# Fitting a helical minibinder to an epimerase-family protein

An oily protein surface poses a problem of shape. Leucines, valines, methionines and aromatic rings offer plenty to bury but few directional bonds to hold a partner in register. Our site is largely of this kind, and it belongs to an NAD-dependent epimerase/dehydratase family protein from Actinomycetota.

The target sequence: MLRYGAFYGPGATDDQLVLVRKGQFPLVGDGTGYASWVHLDDAASATVLAVEQMARGVFNIVDDEPAPESEWLPWLAACAGAKPPMRVPKWLARLLAGDVVVTMMTEGRGFSNAKAKRELGWEPRYPSWRQGFEEGLS

The starting binder, 76 residues in four helices: DEDAFLRLFIRFLEALEEGDEEEQQKLFSFFDSLSPEEKEKLAKGIKKVREEDDDTGDRRFRRVKRMFIIAVIFQQ

A model of the two together, with the target as the first chain:
């Protein structure tokens, strides 16, 4: 069983980059919710490895660096040539989007890929979203 | 007063849709500075407007809500 992180790469980030470039992608509260990213090419390579090896068990297919929104969103904005993201206070975000959406944005946890690396021999081309957002979006 | 807060909230929704960063930042700072009592009054006013059949206000609210939904889906 493969548990994929949030996908990025050509075709996967186009709509979100429109929001980022318009300054309309919110940084909610202190941006403490974690996301675990994976480039589409790395997700594909992990999938091939798991199928070829008939791998059993559960694998997290995520890069090496789970990160809070306060780190990855400003970097994504910088890579897109956009101004820094605007911060929306958590209470206001709840009024705008509801408690469930805000909980999902602010209380996410990061995941470890150690099992996938160890047991599949998986080596991400983009080990971090830092390089991936800079080099892997087009 | 409550009507003034609601007018500013509607202006805030417009600024978000228009991408008016200066107006957005000014209104965010204002709303963040409100007392807990004032925030509660604003929240009650917003809930009341959402319950009424107001096509203009409801359409703007839904568009802004979609911005957050897109954001949460992206990072999942």

All structures and outcomes here are a structural model's predictions, plausible but untested by experiment. Each variant is built on the best design so far, the incumbent, and compared with it.

## The target's W91–L95 helix and the loop before it

Is I46L a favourable change for binding? It is predicted to be neutral, so the incumbent stays. In the binder's helix 3, either side chain rests against target L95, which suggests that this contact tolerates a rearranged aliphatic branch.

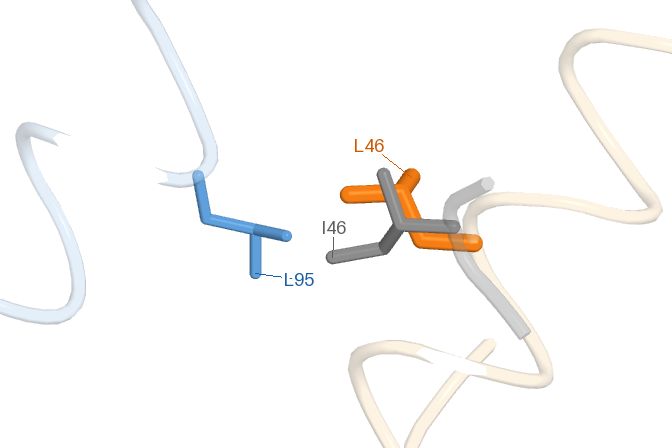
The binder's I46L mutation beside target L95, with the old side chain gray, the new one orange and target residues blue. Each close-up shows one of several predicted models, with close polar atoms joined by dashes; only those that persist from model to model count as bonds in the text.

Do E21Q and F31L give better affinity than the incumbent has? Yes, predicted affinity improves, and both carry forward. In helix 2, binder residue 21 loses its charge but still lies against target K83. Binder L31 only grazes target W91 and L92, where phenylalanine packed on W91, while binder F12 picks up target M86. The smaller side chain may let the helices settle differently, but neither mutation can claim the gain alone.

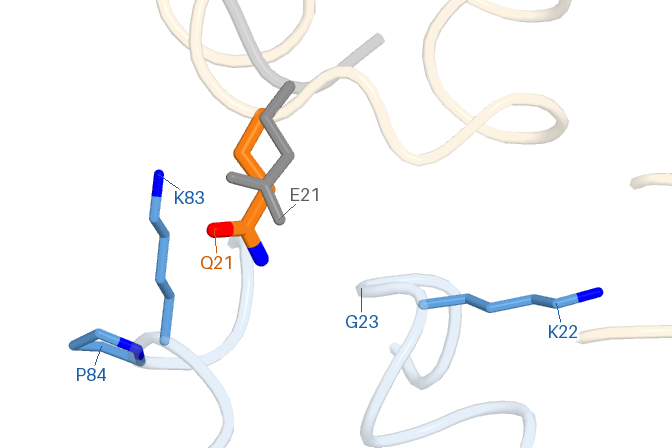
Binder E21Q with target K22, G23, K83 and P84.

## Helix 4 and its surroundings

Do Q21V, F74L and Q76N make a better, worse or equivalent binder? A far worse one in the prediction, with no reliable placement on the target. In the incumbent, Q21 meets target K83, the terminal Q76 meets target M104, and F74 in helix 4 fills a pocket of target T13, Q16, F25, W37 and L76. Leucine may suit that pocket poorly, though the three changes cannot be separated here.

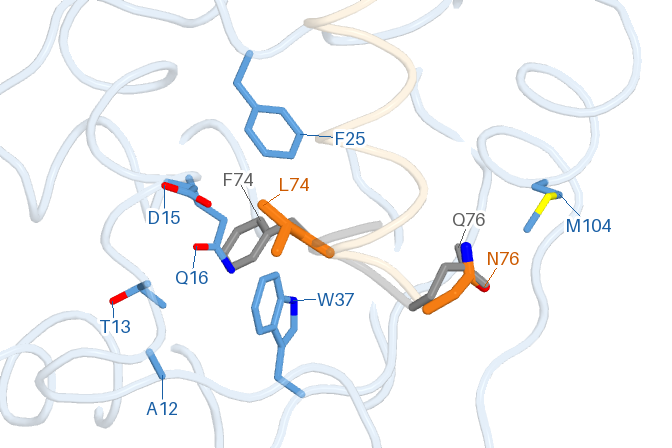
Binder F74L and Q76N with target T13, Q16, F25, W37 and M104.

Do Q25N and Q76N undermine what the incumbent does well? No, modelled binding keeps pace, and the incumbent stands. Both binder amides get shorter: residue 25 loses its faint touch on target M86, and residue 76 only brushes target A6 and M104. A new hydrogen bond from binder Q75 to the target's M105 backbone may compensate. Q76N alone therefore seems unlikely to explain the previous collapse.

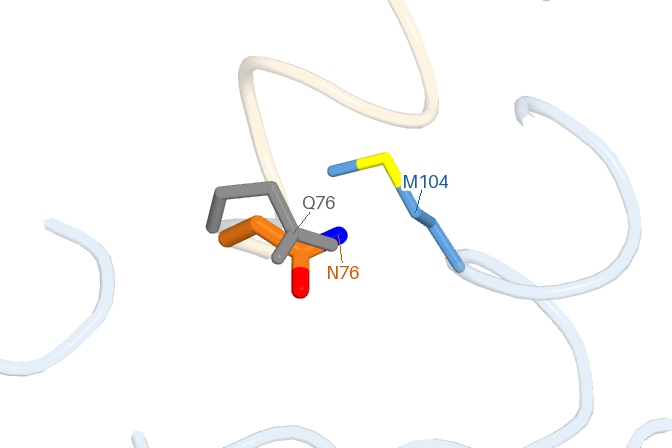
Binder Q76N beside target M104.

Is I73G favourable for binding? No, it is predicted to be unfavourable. Neither residue makes lasting contact with the target, so the cost is probably indirect. Glycine is a poor helix former and may loosen the end of helix 4, where binder Q75 loses target W37 even as F74 gains target W72.

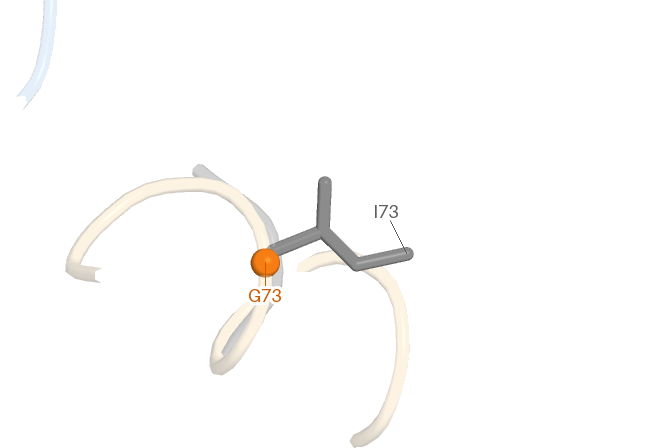
Binder I73G, with no target residue near enough to draw.

Does F61L raise affinity above the incumbent's? No, computed affinity is about equal, and the mutation is dropped. In helix 4, phenylalanine covers target L95 and L96, whereas leucine merely skims L96. Binder R50 gains a hydrogen bond to that residue's backbone, perhaps offsetting the lost packing.

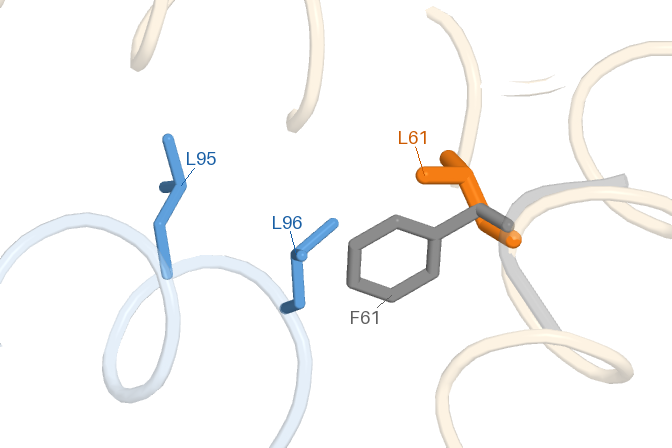
Binder F61L with target L95 and L96.

Is the variant with E18K and V72A better, worse or equivalent? It is a better binder by prediction and becomes the incumbent. The charge reversal in helix 1 gives up a slight touch on target Q24. In helix 4, alanine lets go of target V101 but keeps M104 and M105, and binder A71 and Q75 now pack on M105 too. A small, helix-friendly residue may let the helix sit closer, although E18K could also contribute.

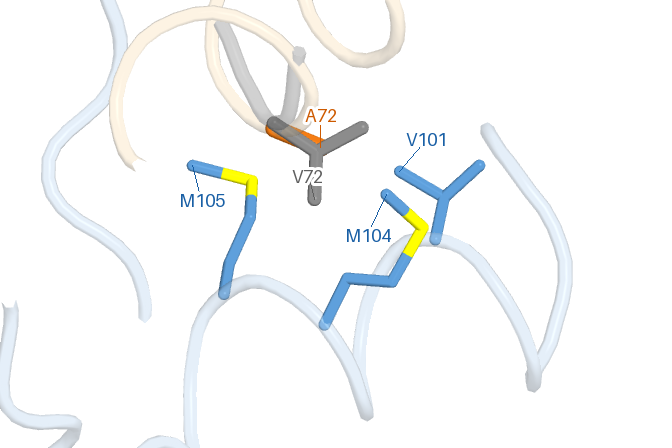
Binder V72A with target V101, M104 and M105.

Do F61Y and F74Y undermine the incumbent? Yes, severely in the model, which finds no convincing complex. Each adds a hydroxyl to a binder ring that packs on the target, F61 against L96 and F74 in the pocket by F25 and W37. Burying a hydroxyl without a hydrogen-bond partner is costly, and that could be the trouble at either position.

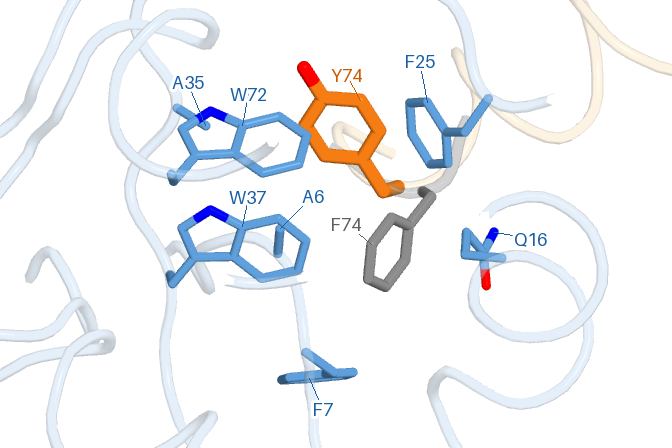
Binder F74Y with target F7, Q16, F25, W37 and W72.

## The rim and the central hollow

Are Q21V and T56D favourable changes? Together they are predicted to be neutral, and neither is kept. Binder residue 21 trades a glancing contact with target P84 for packing on K83, while residue 56 in helix 4 stays clear of the target. With Q21V tolerated here, F74L becomes the likeliest culprit in the earlier triple variant.

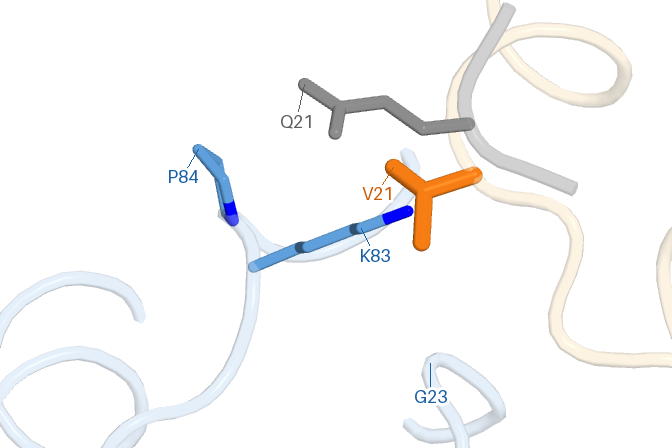
Binder Q21V with target G23, K83 and P84, the old binder overlaid on the new pose.

Do R50F, F68M and Q76F improve on the incumbent's affinity? No, predicted affinity is far poorer, and no dependable pose emerges. Binder F68 ordinarily fills a hollow of target P26, V28, V88, A93, L96 and A97, where flexible methionine may be a poor substitute for a flat ring. The variant also replaces binder R50, which skims target L95 and L96, and Q76, which hydrogen-bonds to the target's M104 backbone, so the blame is uncertain.

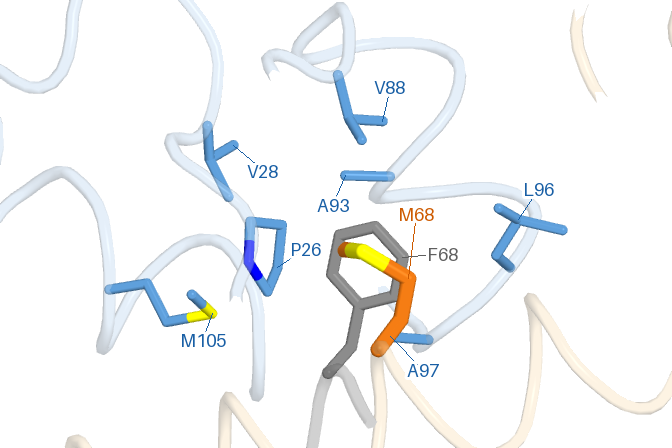
Binder F68M amid target P26, V28, V88, A93, L96 and A97.

Do D32H and A71H leave the binder better, worse or equivalent? Far worse, as modelled, with no clear way to dock. Binder D32 in helix 2 only grazes target P89, but A71 in helix 4 nestles against target F25, P26 and M105. Forcing a polar ring into a methyl group's space is the more plausible cause, though it is not tested alone.

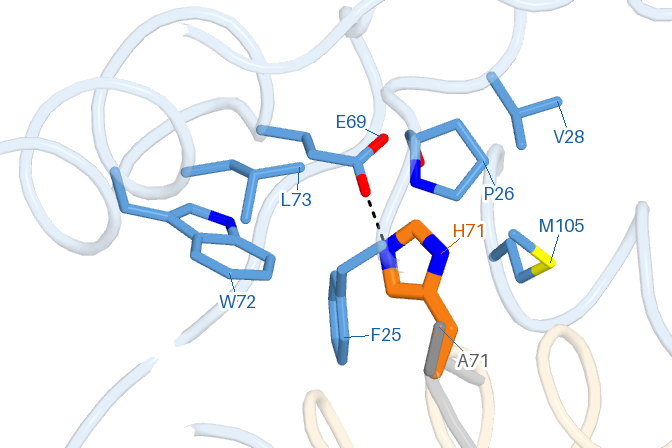
Binder A71H with target F25, P26, W72 and M105.

## Around the target's L95 and Q24

Do F30E and I46V undermine the incumbent? No, they build on its predicted binding, and both are adopted. Binder residue 30 in helix 2 has no stable target contact in either form, and V46 still packs on target L95. Elsewhere, binder L31 packs on target W91 and D32 hydrogen-bonds to it, while A43 and F61 lose their hold on target L95 and L96. This looks like a small reseating, attributable to neither mutation individually.

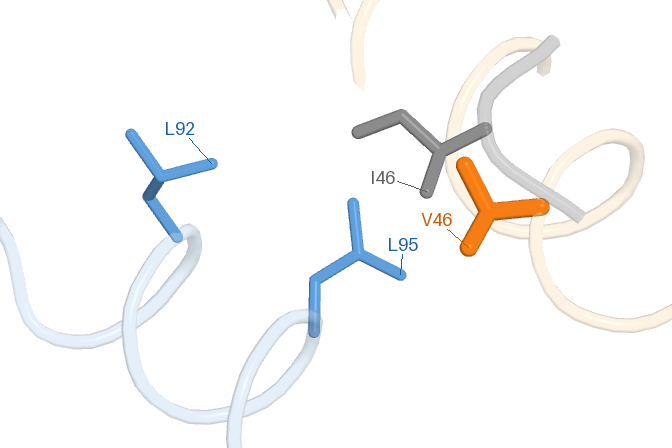
Binder I46V with target L92 and L95.

Are F9Y, L31F and R50H favourable for binding? No, the prediction is unfavourable. In helix 1, binder F9 spans target L92, L95 and L96, but tyrosine retains only L96. Histidine loses R50's hydrogen bond to the target's L95 backbone. The restored F31 packs on target W91 and L92, yet binder D32's bond to W91 disappears. These losses probably outweigh the added packing.

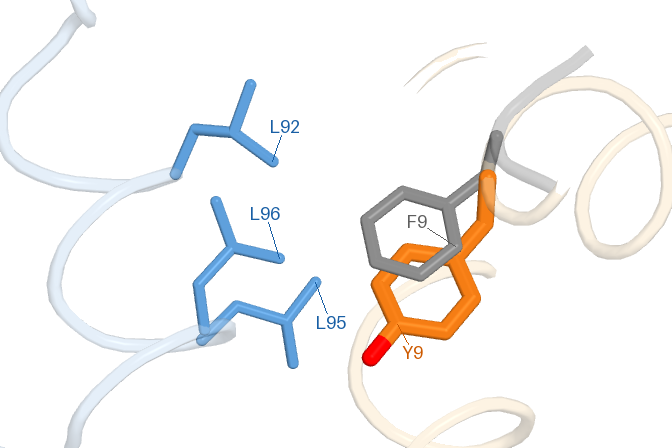
Binder F9Y with target L92, L95 and L96.

Do A43P and K65V bring better affinity? No, expected affinity is far poorer. Binder P43 actually packs on target L95, which alanine only brushed, but proline lacks a backbone NH and may distort helix 3. In helix 4, valine abandons K65's contact with target A97 and hardly reaches L96, while binder F9 loses target L92. Either mutation could be responsible.

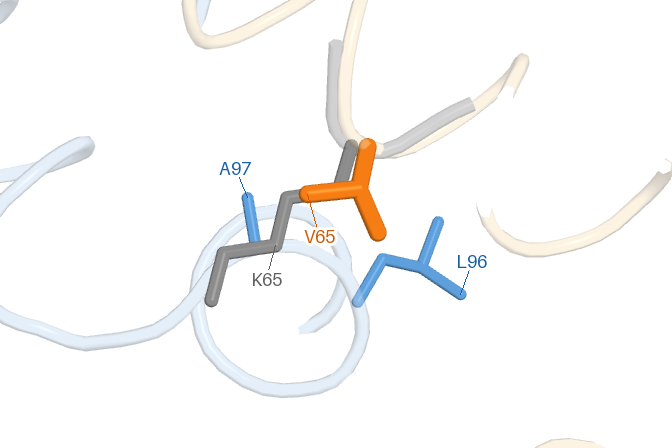
Binder K65V with target L96 and A97.

Is the binder better, worse or equivalent with L16Y and R50K? Better, the model predicts, and this variant takes over. In helix 1, leucine packed on target M86 and bonded to target Q24 through its own backbone. Tyrosine instead packs on Q24 and hydrogen-bonds to that residue's backbone. Binder K50 gives up arginine's bond to target L95, so the tyrosine is the more tempting explanation, though an unproven one.

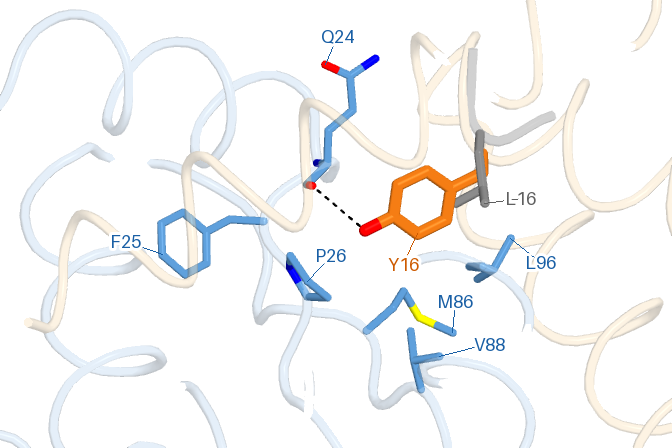
Binder L16Y with target Q24, F25, P26 and M86.

## The pocket beside the target's W37

Does F74P undermine the incumbent? No, it improves predicted binding and is carried forward. Proline keeps target W37 and W72 but gives up T13, Q16, F25 and L76. Farther off, binder F12 gains target L96 and F28 gains target L92, while binder Q21 and D32 lose hydrogen bonds. The contacts do not readily explain the gain. Proline may at least be easier to accommodate so near the end of a helix.

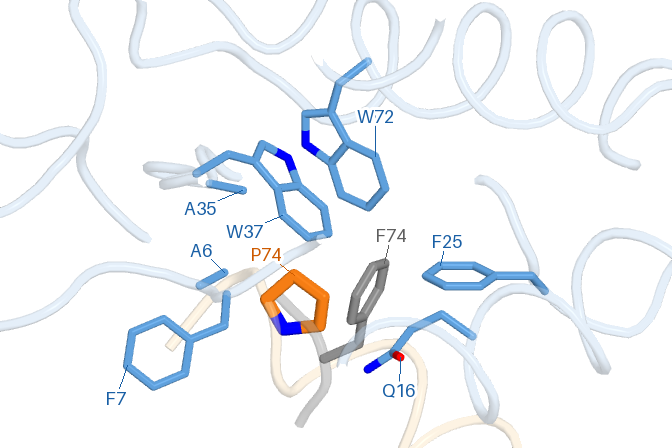
Binder F74P with target Q16, F25, W37 and W72.

Are F28V, E52Q and P74W favourable for binding? Yes, they are predicted to be, and all are kept. Binder W74 refills the pocket of target T13, Q16, F25, W37, W72 and L76, and hydrogen-bonds to the target's F7 backbone. In helix 2, V28 keeps target P89 but releases M86 and L92, while binder Q21 and D32 regain their hydrogen bonds. Loop residue 52 remains off the interface. The indole, offering both bulk and a donor, is the likely contributor but is not isolated.

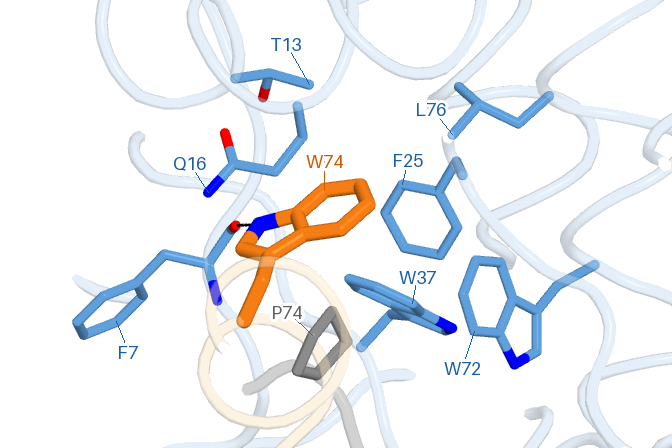
Binder P74W with target F7, T13, Q16, F25, W37, W72 and L76.

## What this target wants

That last variant is the best overall, with a confidently modelled interface and far better predicted binding than the starting design.

Its sequence: DEDAFLRLFIRFLEAYEKGDQEEQQKLVSELDSLSPEEKEKLAKGVKKVKEQDDDTGDRRFRRVKRMFIIAAIWQQ

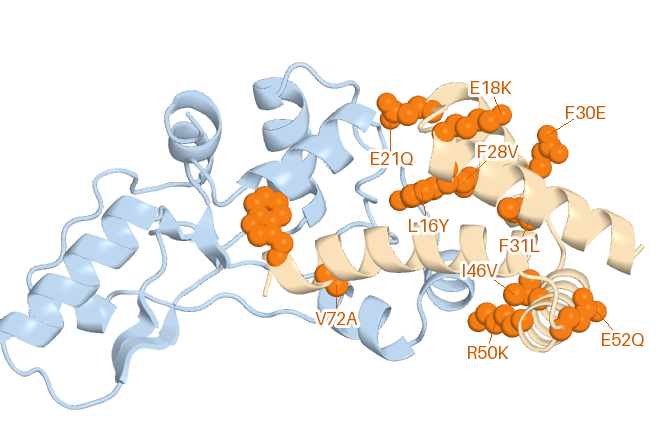
The final complex, with the target pale blue, the binder pale orange and side chains that differ from the start as orange spheres.

The predictions favor a hydrophobic face with carefully matched sizes. Binder F68 fills the central hollow, and F9 and F12 cover target L92 and L96. Alanines at binder 71 and 72 lie close against target M105, while modest aliphatic residues at 28, 31 and 46 meet target P89, W91 and L95. At binder 74, the best design carries tryptophan, though proline's gain over phenylalanine suggests that filling this pocket is not essential.

Polar groups are favored where they find partners: binder Y16 with target Q24, Q21 with the P84 backbone, D32 with W91, and Q76 with the M104 backbone.

The predictions argue against glycine at binder 73. More tentatively, since these changes came in combinations, they discourage proline within helix 3, valine at 65, bulk at 71, methionine at 68, leucine at 74, and tyrosine at 9, 61 or 74.